An antibody Fv against a RimI-like acetylase

We start with an antibody Fv that sits across a helix and the neighbouring strands of its target, the ribosomal protein S18 acetylase RimI-like enzyme. Every structure and binding change here comes from a computer model judging predicted interfaces, not from measurement.

Target: MTIMAPLGYELAAGIPSVDDYVRLRVAAGLGGRTQEAAAAGLPNTWFGVLVAHQKEVVGMGRIIGDGGCFFQIVDMAVDPRHQGKGLGQCIMRALVEHLKAHAPDSAYISLIAVRRAQSLYERFGFRPTRGLGMSLDLS

Starting design: VH: QVQLVQSGAEVKKPGASVKVSCKAFGYTFTSHDIHWVRQAPGQGLEWVGWIVPNTGKTNYAQKFQGRVTMTRDTSISTAYMELSRLRSDDTAVYYCARFVRPGLLFDIWGQGTMVTVSS VL: DIQMTQSPSSVSASVGDRVTIACRASESILSMLNWYQQRPGKAPQLLIYAASRLASGVPSRFSGSGSGTDFTLTINSLQPEDFATYYCQQYAFQIVTFGGGTKLEIK

Predicted complex (target, then binder):
């Protein structure tokens, strides 16, 4: 299966560096993570996808989970300077194709969608859950 | 202590089939994909395909599509690769290898199984 | 599919020499390139991952560099045990590709 990035961009499977991760989260408006949290969390990525422009990572997405029952797409981020070019779609296609190939039949796949990205995720079959999404802030 | 142990060498005639086994020790068999890689004498490494032990899902290199079948038995932590309609250029050492997602790499390899196809 | 090209296919060198081996991908793989060492008659063993990170137990005389399409493996001060064949490897979207290998022989 071939997944193509838009002209001028390079798509690869991989986990971002801690520096790229923190930078890209902040640039995309997702908020920061500490260097320590990123260093602890990124190695536990089940599968990740990166997009580069002229050797700079400008897009990412990753799947976390137990490898069996529960998977979550997290850290969908595209640098604002490169938004509106289909990068989110190519990242999502890569993540979903990997899930289709490797996830068990009864796997539950979820994500938390910001409003403006809802249509992107719906193109890949994500729908609002029947239950409420809930979160806890430990700060 | 983590290891993959493969079945012994096989000698086959053209047109026959061979089934190679790969038994996992020292880790949870279903937590990692198993890949198969072969190496003809004096040649490089050639990827054959992978199996997801949890589900049995597979993906094969195009060259082997239609001739290779990968299976597993999770009750004995064993993966299998069967290659059919053998020909002399299938003579190779066949390896199984454990796939690791951080890095997308093979950290543990079986010892290899020599399959010789000759008339 | 991504093609991986290694060069040279073989190299002769002496103990103590510095050797550089190249691997080129037909498309960018960013830094997701791994190197394996295979001694004669043995299975491959992981040497370097993510282009530049040494696997556990690998001597510091080995180093890797590169990103995008062009990668190198460098061995400083060759030892007798380093005479082996070296392979690069990448994974892209369900498919694994190895380079053709570089055989390092004693001069």
């Amino acid at each position: 299966m071939t997944i193509m990035a838009p002209l001028g961009y390079e798509l690869a499977a991989g986990i971002p560096s801690v520096d790229d991760y923190v930078r890209l989260r902040v640039a995309a408006g997702l908020g920061g993570r500490t260097q320590e949290a990123a260093a602890a969390g990124l190695p536990n990525t089940w599968f990740g996808v990166l997009v580069a422009h002229q050797k700079e990572v400008v897009g990412m997405g990753r799947i976390i989970g137990d490898g069996g029952c529960f998977f979550q797409i997290v850290d969908m981020a595209v640098d604002p300077r490169h938004q509106g070019k289909g990068l989110g779609q190519c990242i999502m296609r890569a993540l979903v194709e990997h899930l289709k190939a490797h996830a068990p039949d009864s796997a539950y796949i979820s994500l938390i969608a910001v409003r403006r990205a809802q249509s992107l995720y719906e193109r890949f079959g994500f729908r609002p859950t029947r239950g409420l999404g809930m979160s806890l802030d430990l700060s | 202590q983590v290891q993959l142990v493969q079945s012994g060498a096989e000698v086959k005639k053209p047109g026959a089939s061979v089934k190679v086994s790969c038994k996992a020790f020292g880790y949870t068999f279903t937590s990692h994909d198993i890949h198969w890689v072969r190496q003809a004498p004096g040649q490089g490494l050639e990827w054959v395909g992978w199996i997801v032990p949890n589900t049995g899902k597979t993906n094969y290199a195009q060259k082997f599509q239609g001739r290779v079948t990968m299976t597993r038995d999770t009750s004995i932590s064993t993966a299998y690769m069967e290659l059919s309609r053998l020909r002399s250029d299938d003579t190779a050492v066949y390896y199984c290898a454990r796939f690791v997602r951080p890095g997308l790499l093979f950290d543990i390899w079986g010892q290899g199984t020599m399959v010789t196809v000759s008339s | 599919d991504i093609q991986m090209t290694q060069s040279p296919s073989s190299v002769s060198a002496s103990v103590g020499d510095r050797v550089t081996i190249a691997c080129r991908a037909s498309e960018s793989i960013l830094s997701m390139l791994n190197w394996y060492q295979q001694r004669p008659g043995k299975a491959p063993q992981l040497l370097i991952y993510a282009a530049s990170r040494l696997a556990s137990g690998v001597p510091s005389r080995f180093s890797g560099s590169g990103s995008g399409t062009d990668f190198t493996l460098t061995i400083n001060s060759l030892q007798p045990e380093d005479f082996a064949t070296y392979y690069c490897q990448q994974y892209a979207f369900q498919i694994v590709t190895f380079g053709g290998g570089t055989k390092l022989e004693i001069k």

Numbering is sequential along each chain. Heavy-chain Asp33, Trp50, Val52 and Arg101 gather around His102 on the target's helix, while that arginine and light-chain Tyr91 hold target His98. Light-chain Leu30 lies on the strands, and light-chain Phe93 bridges strand and helix. Each variant is made from, and compared with, the best so far, which we call the working design.

1. Light-chain L30A ranks far worse. The leucine covers a nonpolar patch formed by target Ala12, Leu50 and Ala52, and with alanine the model cannot place the antibody reliably. A methyl group is probably too short to cover that surface.

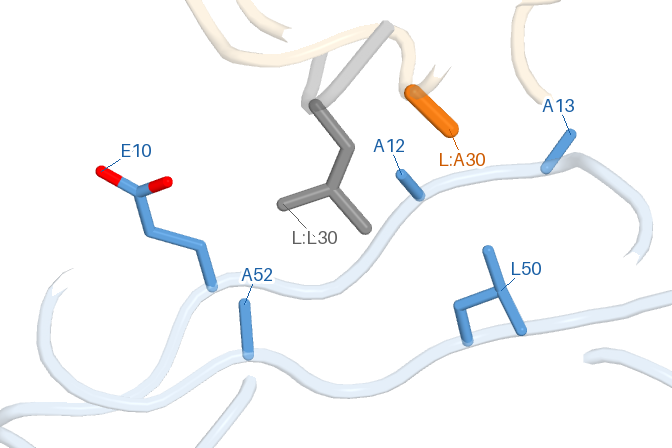
Light-chain L30A, old side chain gray and new one orange, with target Ala12, Leu50 and Ala52 in blue. The close-ups each come from a single predicted structure, whose polar contacts are dashed; the discussion ignores those that don't recur across predictions.

2. Heavy-chain R101K with light-chain I29L ranks far worse, leaving the pose uncertain. The arginine lies against target Trp46 and hydrogen-bonds to target His98 and His102, whereas the isoleucine only grazes target Ala12. Lysine keeps the charge but lacks the flat guanidinium group, making it the likelier cause.

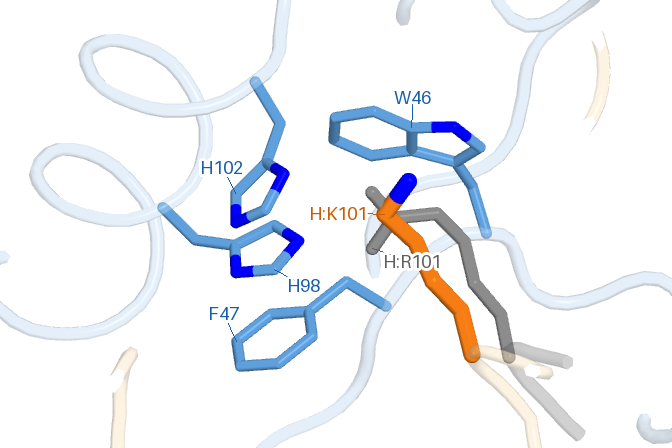
Heavy-chain R101K beside target Trp46, His98 and His102.

3. With light-chain L30K and M32L, the design ranks far worse, and no dependable complex emerges. Lysine would bring charge onto the target's nonpolar strand patch, while branched leucine replaces a flexible methionine resting on target Gly14. Either could be responsible.

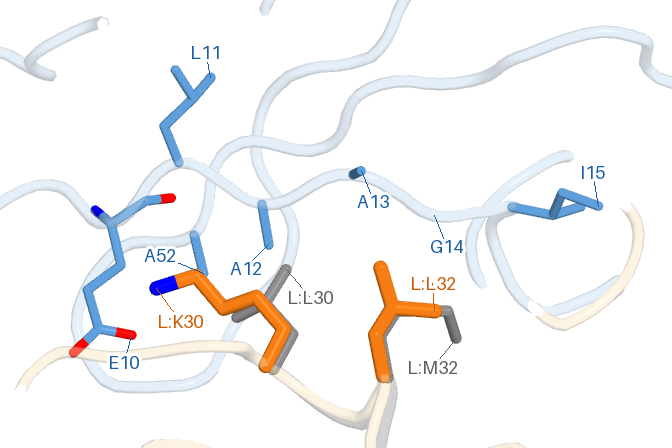
Light-chain L30K and M32L, overlaid on the earlier pose near target Ala12, Gly14 and Ala52.

4. Heavy-chain R101W, on its own, ranks far worse. The model finds no convincing placement. Tryptophan is flat, but its rigid bulk probably cannot reproduce arginine's hydrogen bonds to the target histidines.

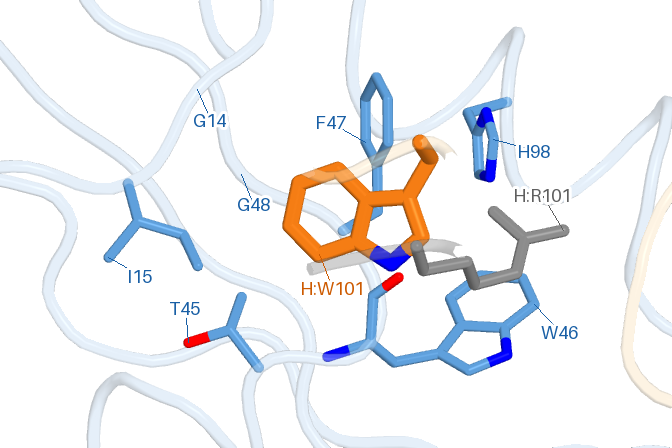
Heavy-chain R101W near target Trp46, Phe47 and His98.

5. Light-chain S28G, Y91V and Q94N together rank better and give us a new working design. Where glutamine only brushes the helix, the shorter asparagine hydrogen-bonds to target His98 and His102. Heavy-chain Arg101 also gains a bond to the backbone of target Trp46, and heavy-chain Pro102 meets target Thr45. These gains plausibly outweigh losing the serine's bond to target Glu10 and the tyrosine's to target His98, though no swap is isolated.

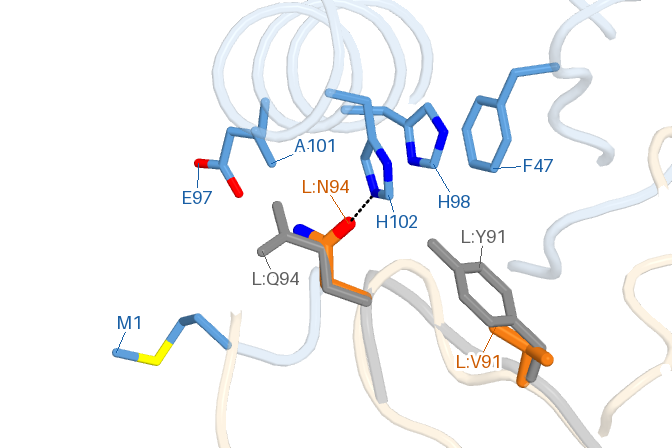
Light-chain Q94N and Y91V with target Glu97, His98, Ala101 and His102.

6. Heavy-chain W50Y and K57Y plus light-chain F93E rank far worse, with no trustworthy pose. The swaps remove a tryptophan lying on target Ala101 and His102, and a lysine that now forms a salt bridge with target Asp105. They also direct a charge toward nonpolar target Leu11, Phe47 and Ala94. Any of these could hurt.

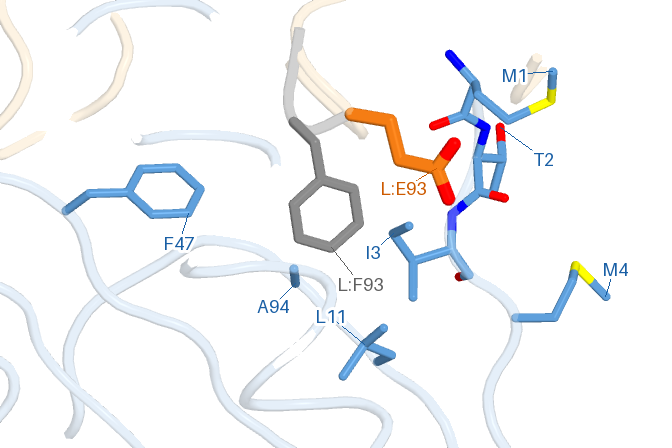
Light-chain F93E, overlaid on the earlier pose near target Leu11, Phe47 and Ala94.

7. The variant carrying light-chain L30M, V91I and N94Y ranks far worse. Its placement is unresolved, so we can only infer why. Tyrosine may be too large for asparagine's place beside the target histidines, and methionine may fit the strand patch less snugly. The valine has little contact to lose.

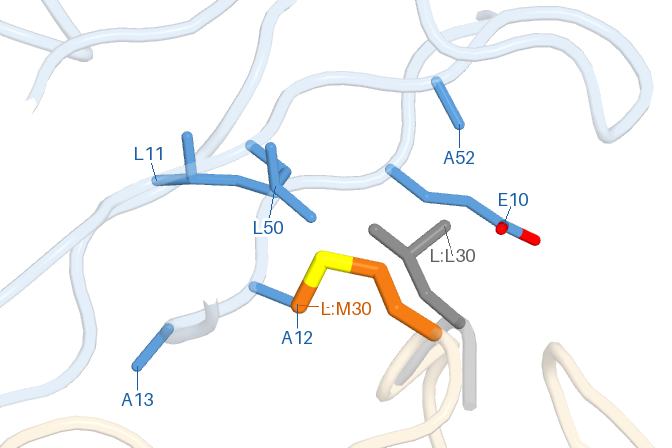
Light-chain L30M, overlaid on the earlier pose near target Ala12, Leu50 and Ala52.

8. Light-chain V91Y ranks better and joins the working design. Valine hardly reaches target Ala13, whereas the restored tyrosine rests against target His98, a natural partner for an aromatic ring. This suggests that variant 5 improves in spite of its valine.

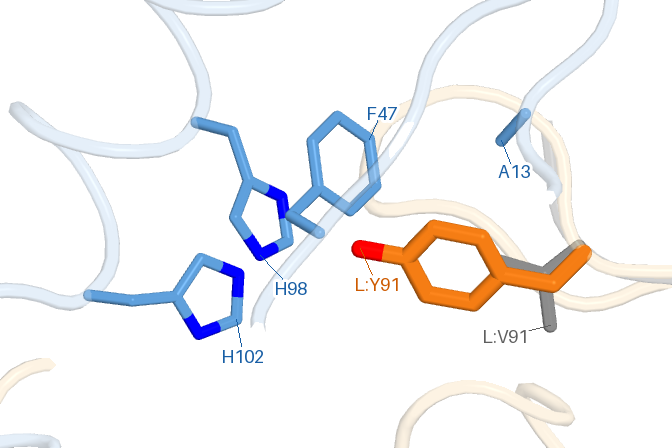
Light-chain V91Y with target Ala13, Phe47, His98 and His102.

9. Pair heavy-chain R101K with light-chain F93H, and the design ranks far worse. The model settles on no clear arrangement. Lysine again may fail to replace arginine's hydrogen bonds, and histidine offers a smaller, more polar ring to the hydrophobic surface around target Leu11 and Ala94.

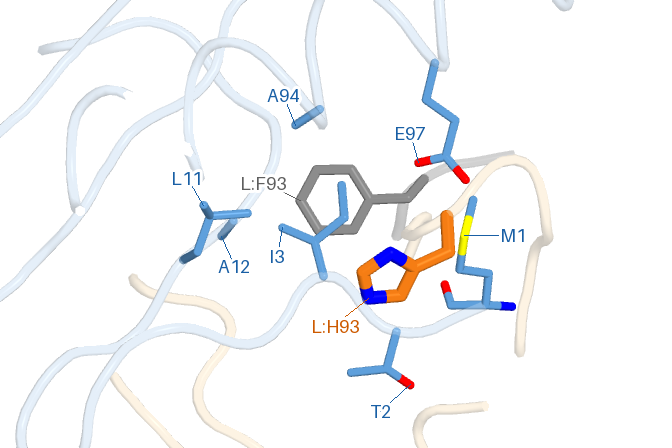
Light-chain F93H near target Ile3, Leu11 and Ala94.

10. Heavy-chain L104M with light-chain G28A ranks worse. Methionine keeps leucine's contact with target Phe47 but loses target Ala13. The new alanine leans on target Glu10, while light-chain Asn94 loses its bond to target His98. The added packing apparently does not repay those losses.

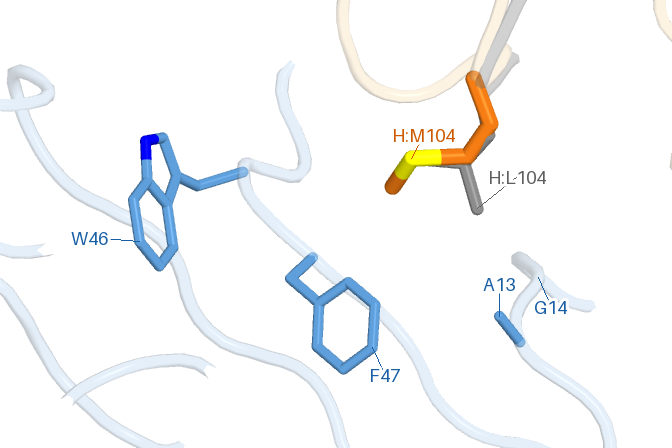
Heavy-chain L104M beside target Ala13 and Phe47.

11. Combining heavy-chain V52A with light-chain Y91K and F93N gives a variant that ranks far worse and cannot be positioned with confidence. The original side chains press against target His102, His98 and the Leu11 patch, respectively. Smaller or more polar replacements probably weaken that packing.

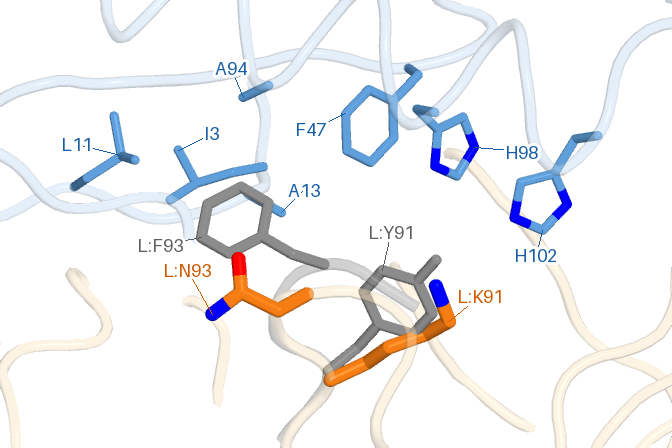
Light-chain F93N and Y91K, overlaid on the earlier pose near target Leu11, Ala94 and His98.

12. Heavy-chain T55N and P102G rank far worse, and the binding geometry is left in doubt. The threonine contacts target Pro104, and the binder's proline sits against target Ile15, Pro43 and Thr45. Glycine removes that ring and may loosen the loop carrying heavy-chain Arg101, though the asparagine could contribute too.

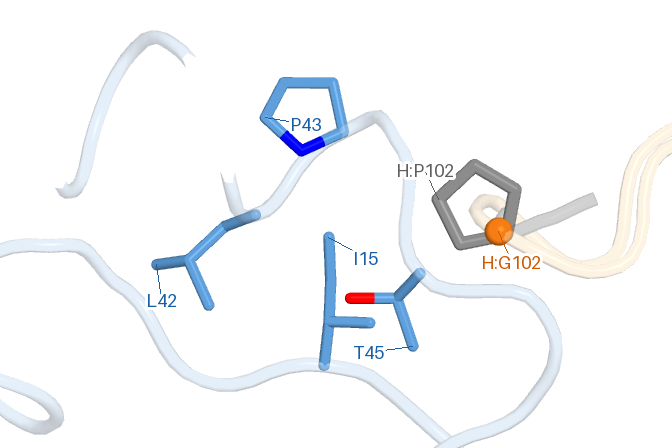
Heavy-chain P102G near target Ile15, Pro43 and Thr45.

13. With heavy-chain R101F and P102G and light-chain R53N, the design ranks far worse. Phenylalanine lies against target Trp46, His98 and His102 but makes none of arginine's hydrogen bonds. Glycine trades proline's packing for a backbone bond to target Trp46, and light-chain position 53 has no steady contact either way. Heavy-chain Asn54 gains target Pro104, but heavy-chain Trp50 loses target Ala101, and heavy-chain Lys57 loses target Ala103 and Asp105. The new contacts seem a poor substitute for the polar network.

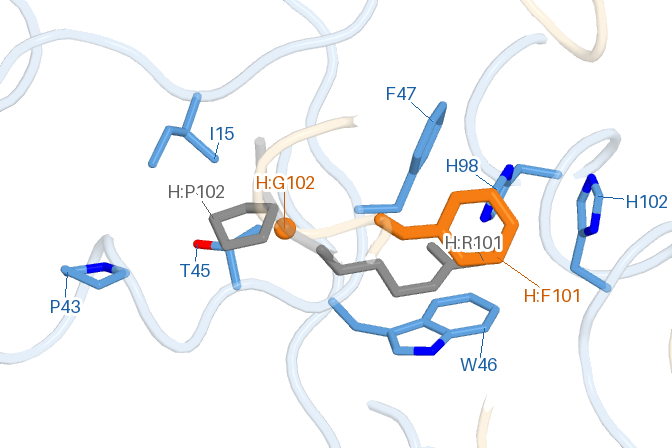
Heavy-chain R101F and P102G with target Thr45, Trp46, His98 and His102.

14. Light-chain G28I, I29P and F93M rank far worse, yielding no reliable pose. The original glycine and isoleucine only skim the target, so their replacements may act by distorting the loop that presents light-chain Leu30. Methionine also gives up the aromatic ring on the target's Leu11 patch.

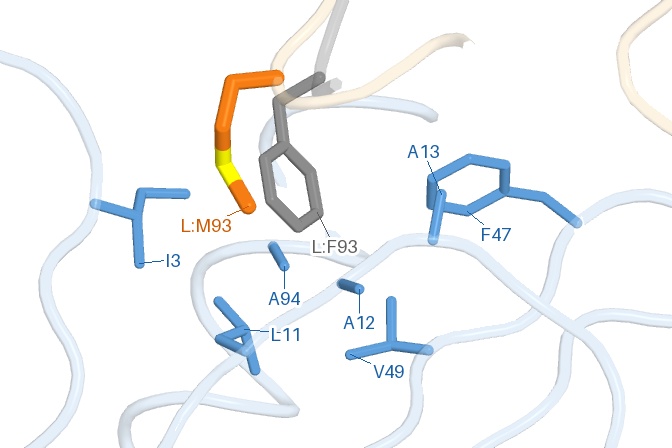
Light-chain F93M near target Leu11, Phe47 and Ala94.

15. The single swap heavy-chain D33Y ranks far worse. Aspartate hydrogen-bonds to target His102, and with tyrosine the complex is no longer well defined. The large ring probably breaks that bond and crowds the histidine.

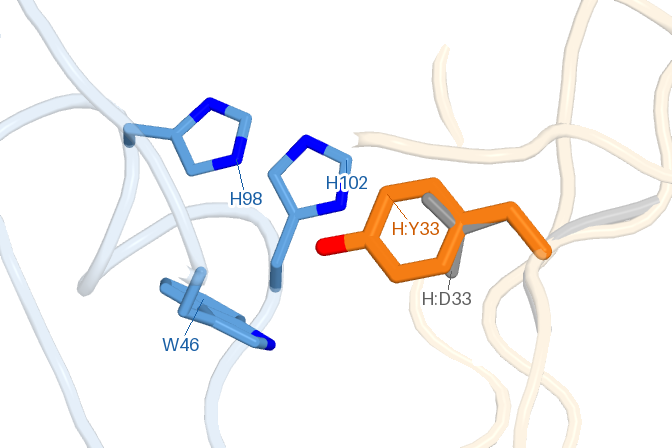
Heavy-chain D33Y, overlaid on the earlier pose near target Trp46, His98 and His102.

16. Light-chain M32Q with A92N ranks better, and both swaps enter the working design. Alanine has no steady contact, but asparagine hydrogen-bonds to the backbone of target Ala13. Glutamine keeps methionine's contact with that residue while releasing target Gly14. Light-chain Leu30 gains target Glu10, and light-chain Phe93 loses target Ala12, Ala13 and Phe47. The backbone bond may explain the gain, but neither swap is tested alone.

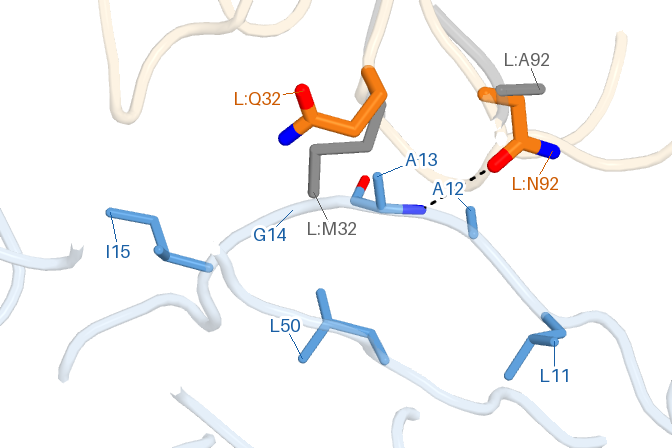
Light-chain M32Q and A92N beside target Ala12, Ala13 and Gly14.

Variant 16 is the best overall. It carries light-chain S28G, M32Q, A92N and Q94N, ranks far better than the start, and has a confidently predicted interface.

Final design: VH: QVQLVQSGAEVKKPGASVKVSCKAFGYTFTSHDIHWVRQAPGQGLEWVGWIVPNTGKTNYAQKFQGRVTMTRDTSISTAYMELSRLRSDDTAVYYCARFVRPGLLFDIWGQGTMVTVSS VL: DIQMTQSPSSVSASVGDRVTIACRASEGILSQLNWYQQRPGKAPQLLIYAASRLASGVPSRFSGSGSGTDFTLTINSLQPEDFATYYCQQYNFNIVTFGGGTKLEIK

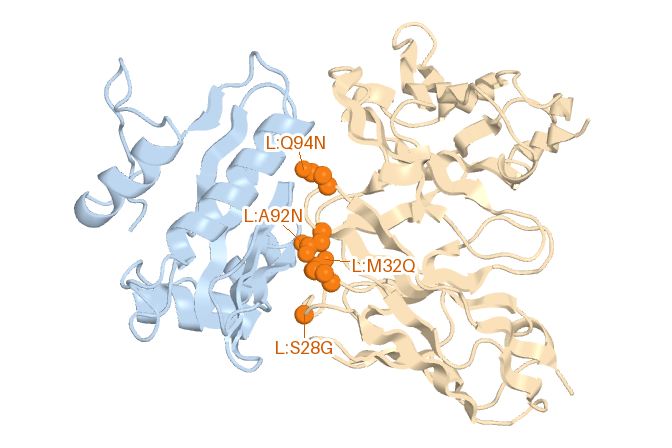
The final complex, target pale blue and binder pale orange, with side chains that differ from the start as orange spheres.

So what does this target want? The predictions favor hydrogen-bonding partners around its His98 and His102: aspartate at heavy-chain 33, arginine at heavy-chain 101 and asparagine at light-chain 94. Heavy-chain Trp50 and light-chain Tyr91 add aromatic packing, with the tyrosine also bonding to target His102 in the final model.

Along the target's strands, they favor leucine at light-chain 30 and heavy-chain 104, phenylalanine at light-chain 93, and an amide at light-chain 92 that reaches the backbone. Heavy-chain Lys57 and Pro102 hold the flanking target loops.

Single swaps give the clearest warnings: avoid bulky aromatics at heavy-chain 33 and 101, and avoid shrinking light-chain 30 or 91. Charge on the nonpolar patches and glycine at heavy-chain 102 also look unfavorable, though that evidence comes only from combined swaps.